# Nanobody side chains at the surface of a Clostridium acetyltransferase

The binder covers a surface of a putative acetyltransferase from Clostridium that consists mainly of β-strands and neighbouring loops. All structures and binding outcomes described here are computed, and none comes from an assay.

Target sequence: MVNLKEGNHKFYLGDNEEDMKAVVTYVDGGEDTIILNHTYVSKELRGQNIGAQLVKKVVDFARENDKKVIPQCWFAEDEFNAHKEYQDVLYK

Starting nanobody (VHH): QLQLVESGGGLVQAGGSLRLSCTASGSTSLMGWFRQGPGKEREFVAVIRVSDGSAYYVDSVKGRFTISRDNAKNTLYLQMNSLKSEDTAVYYCAALGGPLDTKFYWGKGTRVTVSS

This is the structural model for those sequences.
């Protein structure tokens, strides 16, 4: 729904990487693995399903780049548990 | 830069236990353990978020390994129980200084050998 911008190891909503109202970050966890380590949605944006869209963006990125995802935050872990279609990129 | 020093590795019989430690020289936001077995690529084991203690484990160690942290000592632990021969590896401590860091800092590793 919303247009997420790509930054350095992140996807975000905001004017630029110094003014992000919502963001998901990842780090390299190995050659074929990324760790989704942080999600944030500002209070003004809460209730708009933006957190779920951020996690989905990381899932799509992982698929496109042949990566597996370690969901290292409670929100991302909950999203992976709730979405059977994300299991193809879940690091086991 | 951030330095990580591991300890606690050794030789142990299958079914046994070991506790690994890793002390960080500065502030961290995420800490974890990786391992590299003979002839294998380095693989993820477990990670813990420093701010709230939430943890994630690879399926093969769930229920057997526990990651934890002593915030006052800036020290990460891995309690390894019910060890199996496939757990034989060099175990590496890894850490991010902040949540926006793009790559882990790594320790030099501590060797764990599980004999049958």
């Amino acid at each position: 729904m919303v247009n997420l911008k790509e930054g350095n190891h992140k996807f975000y909503l905001g004017d630029n990487e110094e003014d992000m109202k919502a963001v998901v970050t990842y780090v390299d966890g190995g050659e074929d693995t990324i760790i989704l380590n942080h999600t944030y949605v500002s209070k003004e944006l809460r209730g708009q399903n933006i957190g779920a869209q951020l996690v989905k963006k990381v899932v799509d990125f992982a698929r496109e780049n042949d990566k597996k995802v370690i969901p290292q935050c409670w929100f991302a872990e909950d999203e992976f548990n709730a979405h059977k279609e994300y299991q193809d990129v879940l690091y086991k | 830069q951030l330095q990580l020093v591991e300890s606690g590795g050794g030789l142990v019989q299958a079914g046994g236990s070991l506790r690994l430690s890793c002390t960080a020289s500065g502030s961290t936001s995420l800490m974890g353990w990786f391992r590299q077995g003979p002839g294998k690529e380095r693989e993820f084991v477990a990670v813990i978020r420093v701010s709230d203690g939430s943890a994630y484990y690879v399926d093969s160690v769930k229920g057997r390994f526990t990651i934890s942290r002593d915030n006052a000592k800036n020290t990460l632990y891995l309690q390894m129980n019910s060890l199996k021969s496939e757990d034989t590896a060099v175990y590496y401590c890894a850490a991010l200084g902040g949540p926006l860091d793009t790559k882990f800092y790594w320790g030099k590793g501590t060797r764990v050998t599980v004999s049958s």

Numbering is sequential along each chain and follows no antibody scheme. Each candidate carries replacements in the binder and is compared with the reference, the best design up to that point.

## Around target Q72

The first candidate, L30T, replaces a leucine that rests against target Q72. Predicted binding is reduced. The shorter threonine only grazes Q72, and binder R49 loses its hydrogen bond to the Q72 backbone; both changes may contribute.

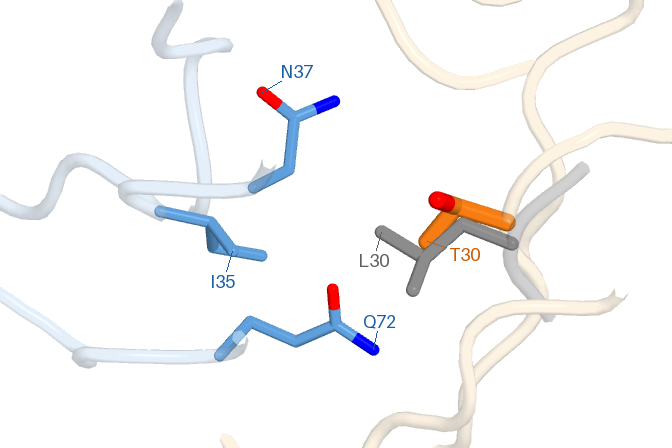
L30T is shown with target I35, N37 and Q72, with the old side chain gray, the new one orange and target residues blue. Each close-up shows one of several predicted models, with close polar atoms joined by dashes; some don't hold up in repeat predictions, and the text doesn't count them.

S54Q alters a serine whose backbone hydrogen-bonds to target Q72. Predicted binding is essentially unchanged. Glutamine keeps that bond, adds bonds to the target backbone at Q72 and W74, and contacts C73 and W74. Binder R49 and Y56 lose their own bonds to the target backbone, which may cancel the benefit.

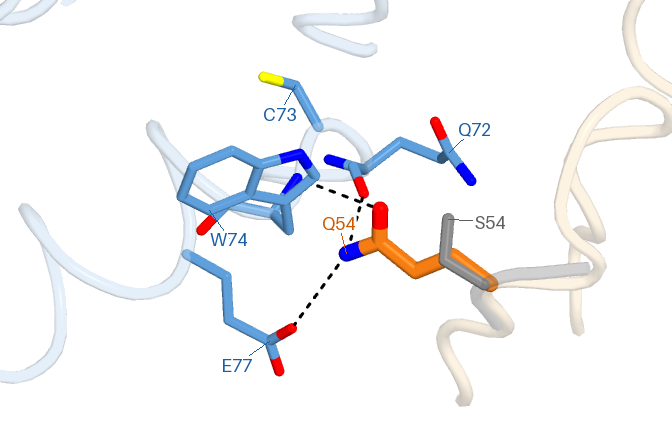
S54Q is shown with target Q72, C73, W74 and E77.

Y56L removes a tyrosine that lies against target I70 and P71 and hydrogen-bonds to the Y91 backbone. The modelled interface deteriorates. The binder cannot be placed reliably, perhaps because leucine has neither the ring nor the hydroxyl.

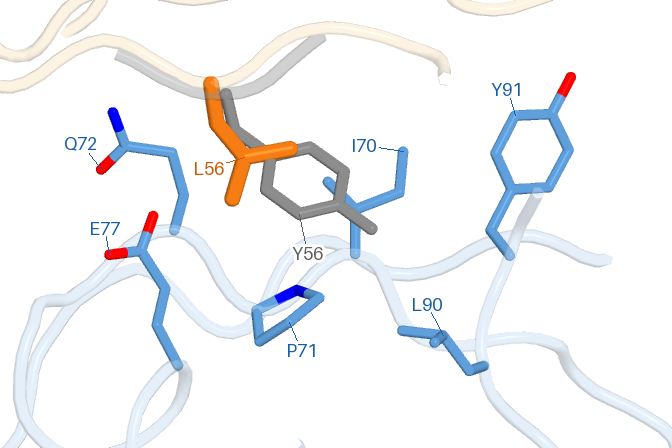
Y56L appears among target residues including I70, P71 and Y91.

## The CDR3 loop and the framework

D101I changes an aspartate in CDR3, the binder's third variable loop, that scarcely reaches target V27. Predicted affinity falls. Isoleucine only brushes target V27 and N37, so the contacts do not explain the result.

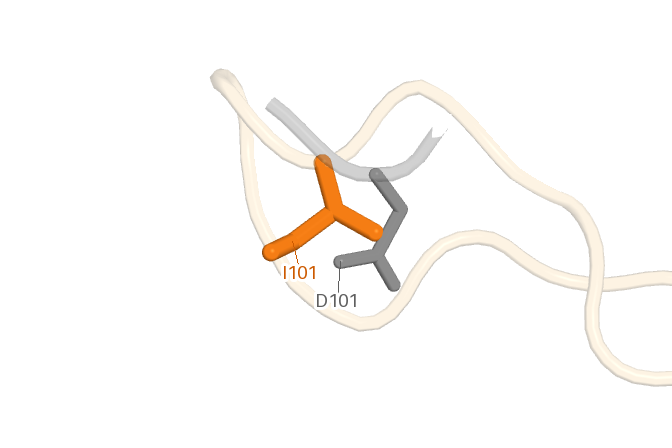
D101I is shown with no target residue close enough to draw.

V47H+D101T replaces both a framework valine touching target Q72 and the same peripheral aspartate. The result is a predicted loss, with no dependable binding geometry. Histidine may crowd Q72, but the two effects cannot be separated.

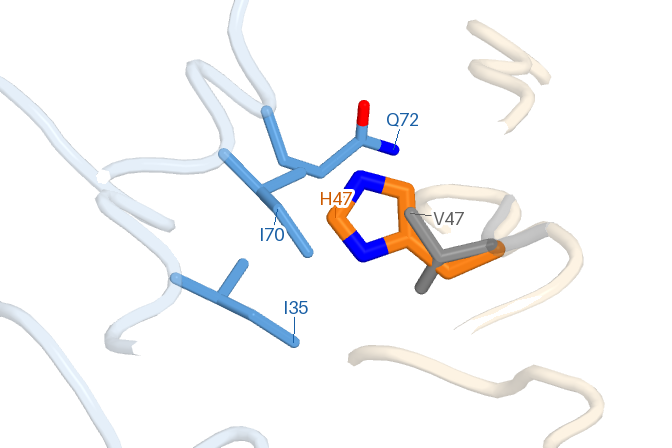
V47H is laid onto the earlier pose, beside target I35, I70 and Q72.

In P99Y+L100Y, the outgoing proline lightly touches target T25, N37 and H38, and the leucine just reaches T25. The modelled interface improves, and this candidate becomes the reference. Binder Y99 contacts H38 and hydrogen-bonds through its backbone to N37, while binder Y100 covers T25 and H38. The larger rings probably fill a loosely packed region, although neither can take sole credit.

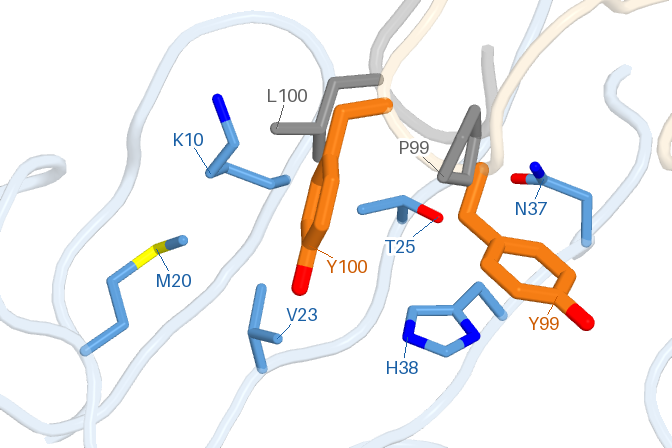
P99Y+L100Y is shown with target residues including T25, N37 and H38.

Y99S exchanges the new tyrosine beside target N37 and H38 for serine. Predicted binding is reduced. Serine retains the backbone bond and the H38 contact, but a salt bridge between binder R49 and target E77 disappears. The small side chain may also bury less surface.

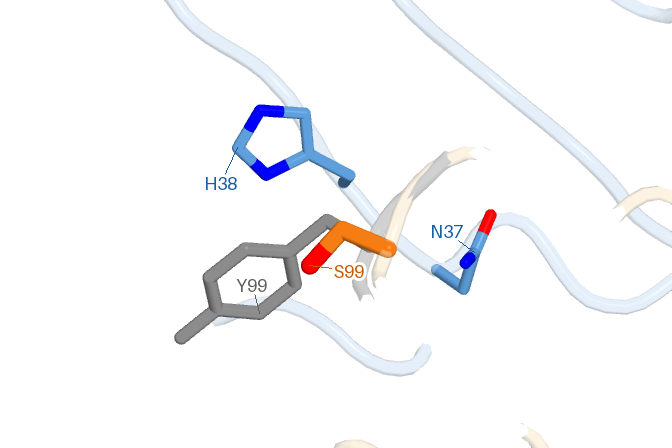
Y99S is shown beside target N37 and H38.

T102Y puts a ring in place of the threonine that touches target H9. A predicted loss follows. The tyrosine finds no stable partner and binder Y100 loses contact with target H38, suggesting that the added bulk disturbs the loop.

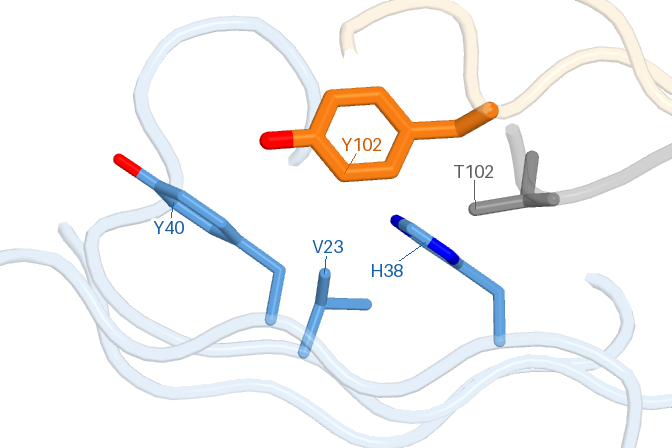
T102Y is shown near target V23, H38 and Y40, with the old binder laid onto the new pose.

## The target helix and neighbouring strands

R49I replaces an arginine that lies along target C73 and W74 and pairs with E77. Predicted affinity falls sharply, and the binder's placement becomes uncertain. A purely hydrocarbon side chain may be poorly suited to the polar surroundings of target Q72 and E77.

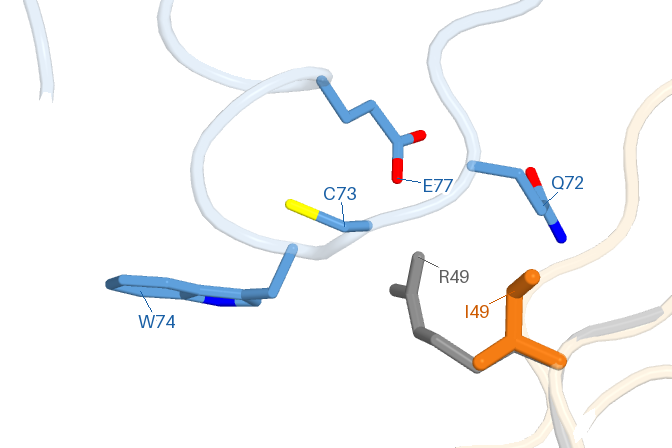
R49I is laid onto the earlier pose, beside target Q72, C73, W74 and E77.

Y99N+Y100L removes both tyrosines from the patch formed by target T25, N37 and H38. The modelled interface deteriorates. Binder N99 still touches H38 and makes backbone bonds to T25 and N37, but L100 hardly reaches T25. Extra hydrogen bonding apparently does not make up for lost packing.

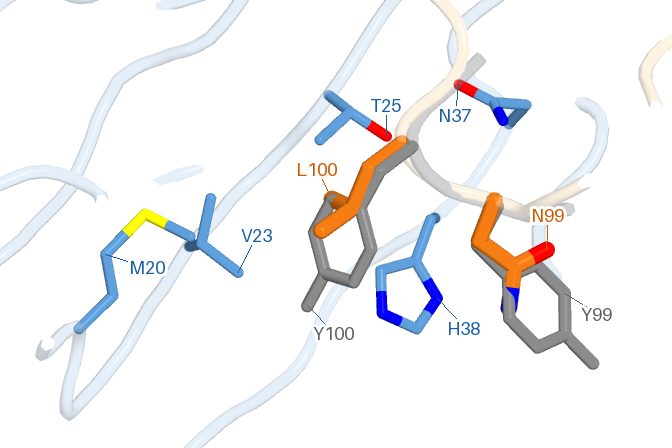
Y99N+Y100L is shown with target M20, V23, T25, N37 and H38.

R49T substitutes threonine for the arginine that contacts target C73, W74 and E77. Predicted affinity rises, and the replacement is carried forward. Threonine gives up those contacts, including the salt bridge, and hydrogen-bonds to target Q72. Because isoleucine is similarly branched, threonine's hydroxyl or smaller size probably makes the difference.

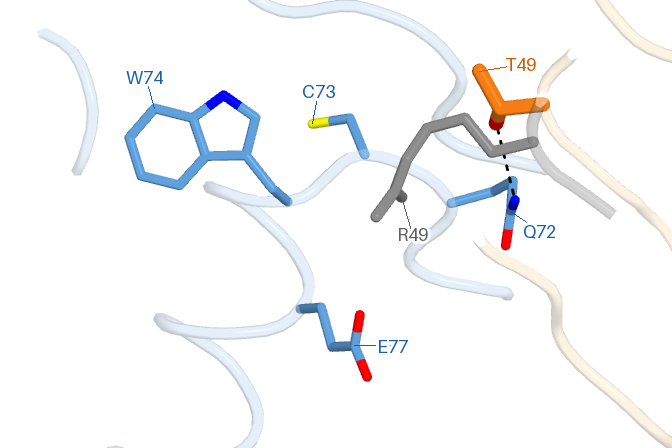
R49T is shown with target Q72, C73, W74 and E77.

Y56I replaces the tyrosine that spans target I70, P71 and the Y91 backbone. The predicted loss is large. Isoleucine contacts target P71 and Q72 but makes no bond to Y91, and the backbone bond between binder D59 and target K92 is lost. Tyrosine thus appears to help secure the target's C-terminus.

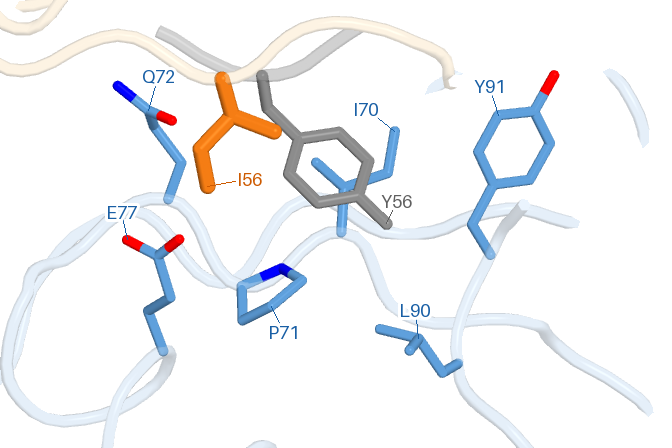
Y56I is shown with target residues including I70, P71, Q72 and Y91.

L96F enlarges a leucine seated on target V27. Predicted binding is greatly reduced, and no reliable arrangement of the complex emerges. The space against this strand may be too tight for a rigid ring.

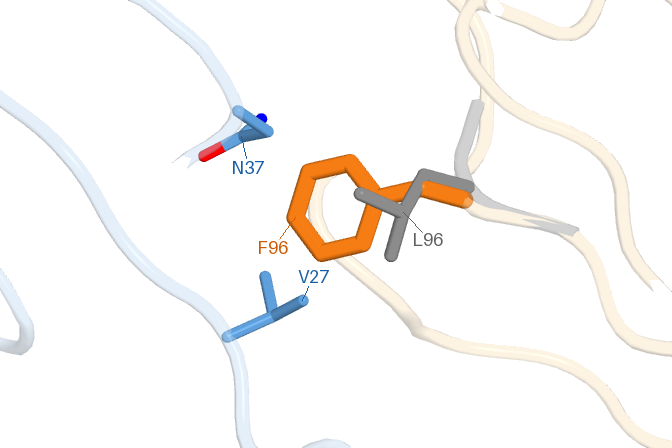
L96F is laid onto the earlier pose, beside target V27 and N37.

S54R lengthens the serine that engages target Q72 through its backbone. Predicted binding is improved, making this the new reference. Arginine preserves the bond, lies against target W74 and forms a salt bridge with E77, partners that binder R49 previously engaged. Glutamine also reaches W74, so charge is the likelier advantage, although S54Q is assessed with R49 still present.

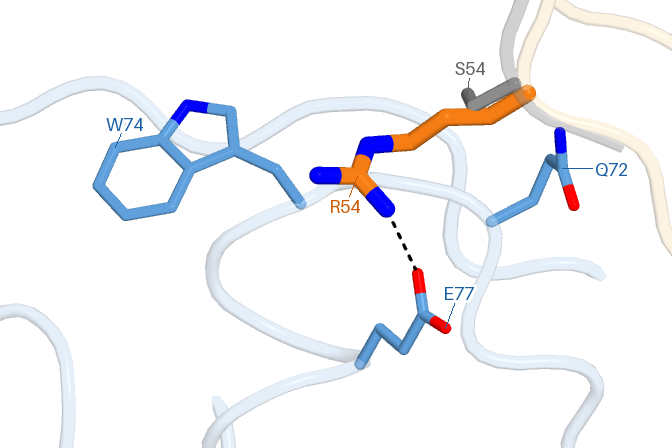
S54R is shown with target Q72, W74 and E77.

## Across the strand surface and its flanking loops

I48L+T102H changes an isoleucine at the edge of target Q72 and the threonine on target H9. The modelled interface deteriorates markedly. The binder shifts: L48 makes a backbone bond to Q72, and H102 contacts target M20, V23, H38 and Y40, hydrogen-bonding to H38. Meanwhile, binder T49 loses its bond to Q72 and F34 leaves target G29. These losses may outweigh the new contacts, but neither replacement can be singled out.

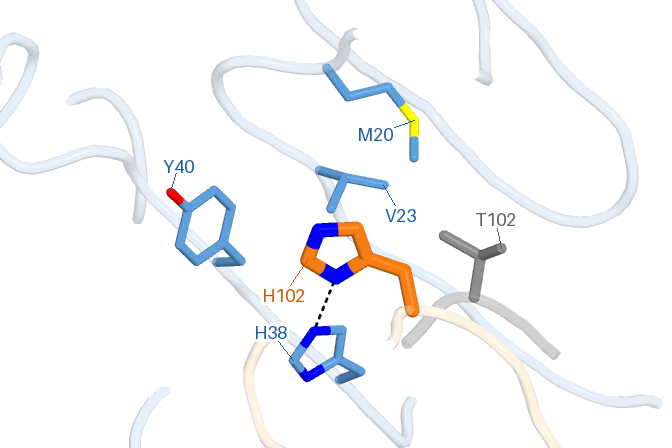
T102H is shown with target M20, V23, H38 and Y40, with the old binder laid onto the new pose.

Y99I makes the tyrosine beside target N37 and H38 aliphatic. Predicted affinity holds about level, and the reference keeps Y99. Isoleucine maintains the backbone bond and the H38 contact, although binder F44 loses contact with target I35. Together with Y99S, this suggests that bulk matters more here than aromaticity.

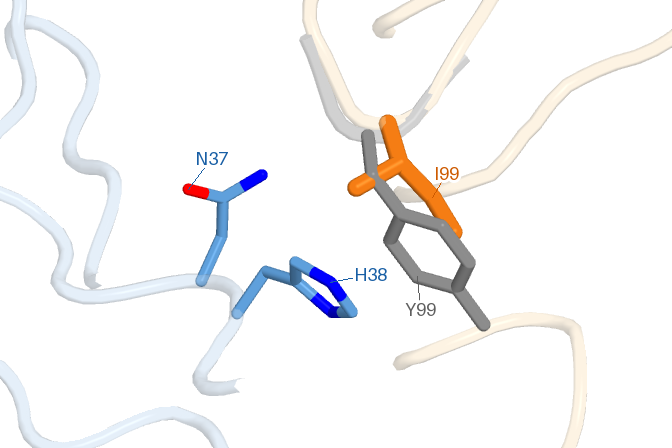
Y99I is shown beside target N37 and H38.

F104R introduces a charge where phenylalanine covers target V27 and I35. Predicted affinity falls steeply, and the binder has no well-defined position. These nonpolar residues probably offer little compensation for burying arginine.

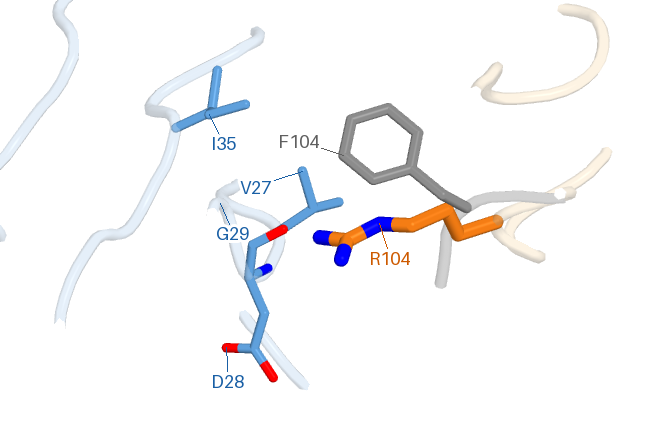
F104R is laid onto the earlier pose, beside target V27, D28, G29 and I35.

Y56I, now in the presence of binder R54, again removes the tyrosine contacting target I70, P71 and Y91. A large predicted loss results. Isoleucine touches target I70 and Q72, but the bond to Y91 and that of binder D59 to target K92 are both missing, which supports an anchoring role for tyrosine.

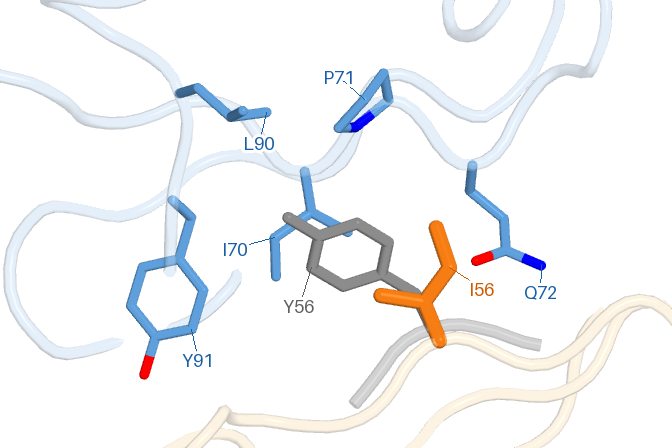
Y56I is shown with target I70, P71, Q72, L90 and Y91.

I48T+T49H replaces the isoleucine that skims target Q72 and the threonine that hydrogen-bonds to it. Predicted binding is strongly reduced. Binder T48 remains marginal, H49 bonds instead to the backbone of target N37, and binder F44 loses contact with target I35. Losing the Q72 bond is a plausible cause, although position 48 may also contribute.

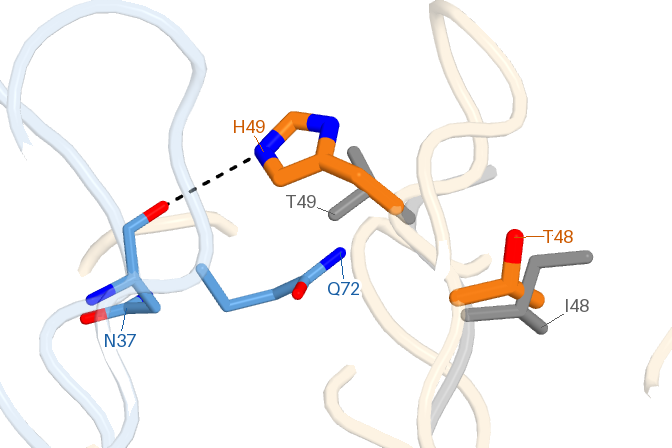
I48T+T49H is shown with target N37 and Q72.

## The interface as a whole

The best design carries R49T+S54R+P99Y+L100Y. Its predicted binding is greatly improved over the start, and its interface is modelled with confidence.

Final sequence: QLQLVESGGGLVQAGGSLRLSCTASGSTSLMGWFRQGPGKEREFVAVITVSDGRAYYVDSVKGRFTISRDNAKNTLYLQMNSLKSEDTAVYYCAALGGYYDTKFYWGKGTRVTVSS

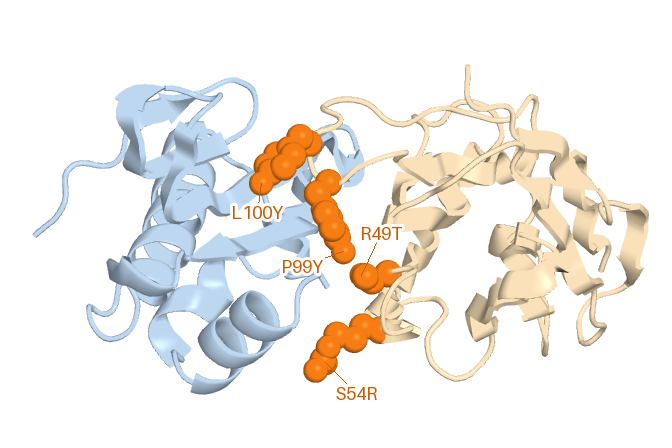
The final complex is shown with the target pale blue, the binder pale orange and side chains that differ from the start as orange spheres.

Around target Q72, the predictions favor a small hydrogen-bonding threonine at binder position 49, arginine at 54 to reach target W74 and E77, and retention of binder L30. They favor tyrosine at 56, which joins packing against target I70 and P71 with a bond to the Y91 backbone.

On the strands, they favor nonpolar binder L96 and F104 over the target's V27 and I35 patch, and a bulky tyrosine or isoleucine at 99 against target H38. Binder Y100 accompanies these, covering target M20, V23, T25 and H38 in the final model, though its contribution is never isolated.

The predictions disfavor aliphatic replacements at 56, isoleucine at 49 or 101, serine at 99, a ring at 96 or 102, and a positive charge at 104. Added contacts tend to bring no predicted gain when they displace existing hydrogen bonds to target Q72 or the C-terminal backbone.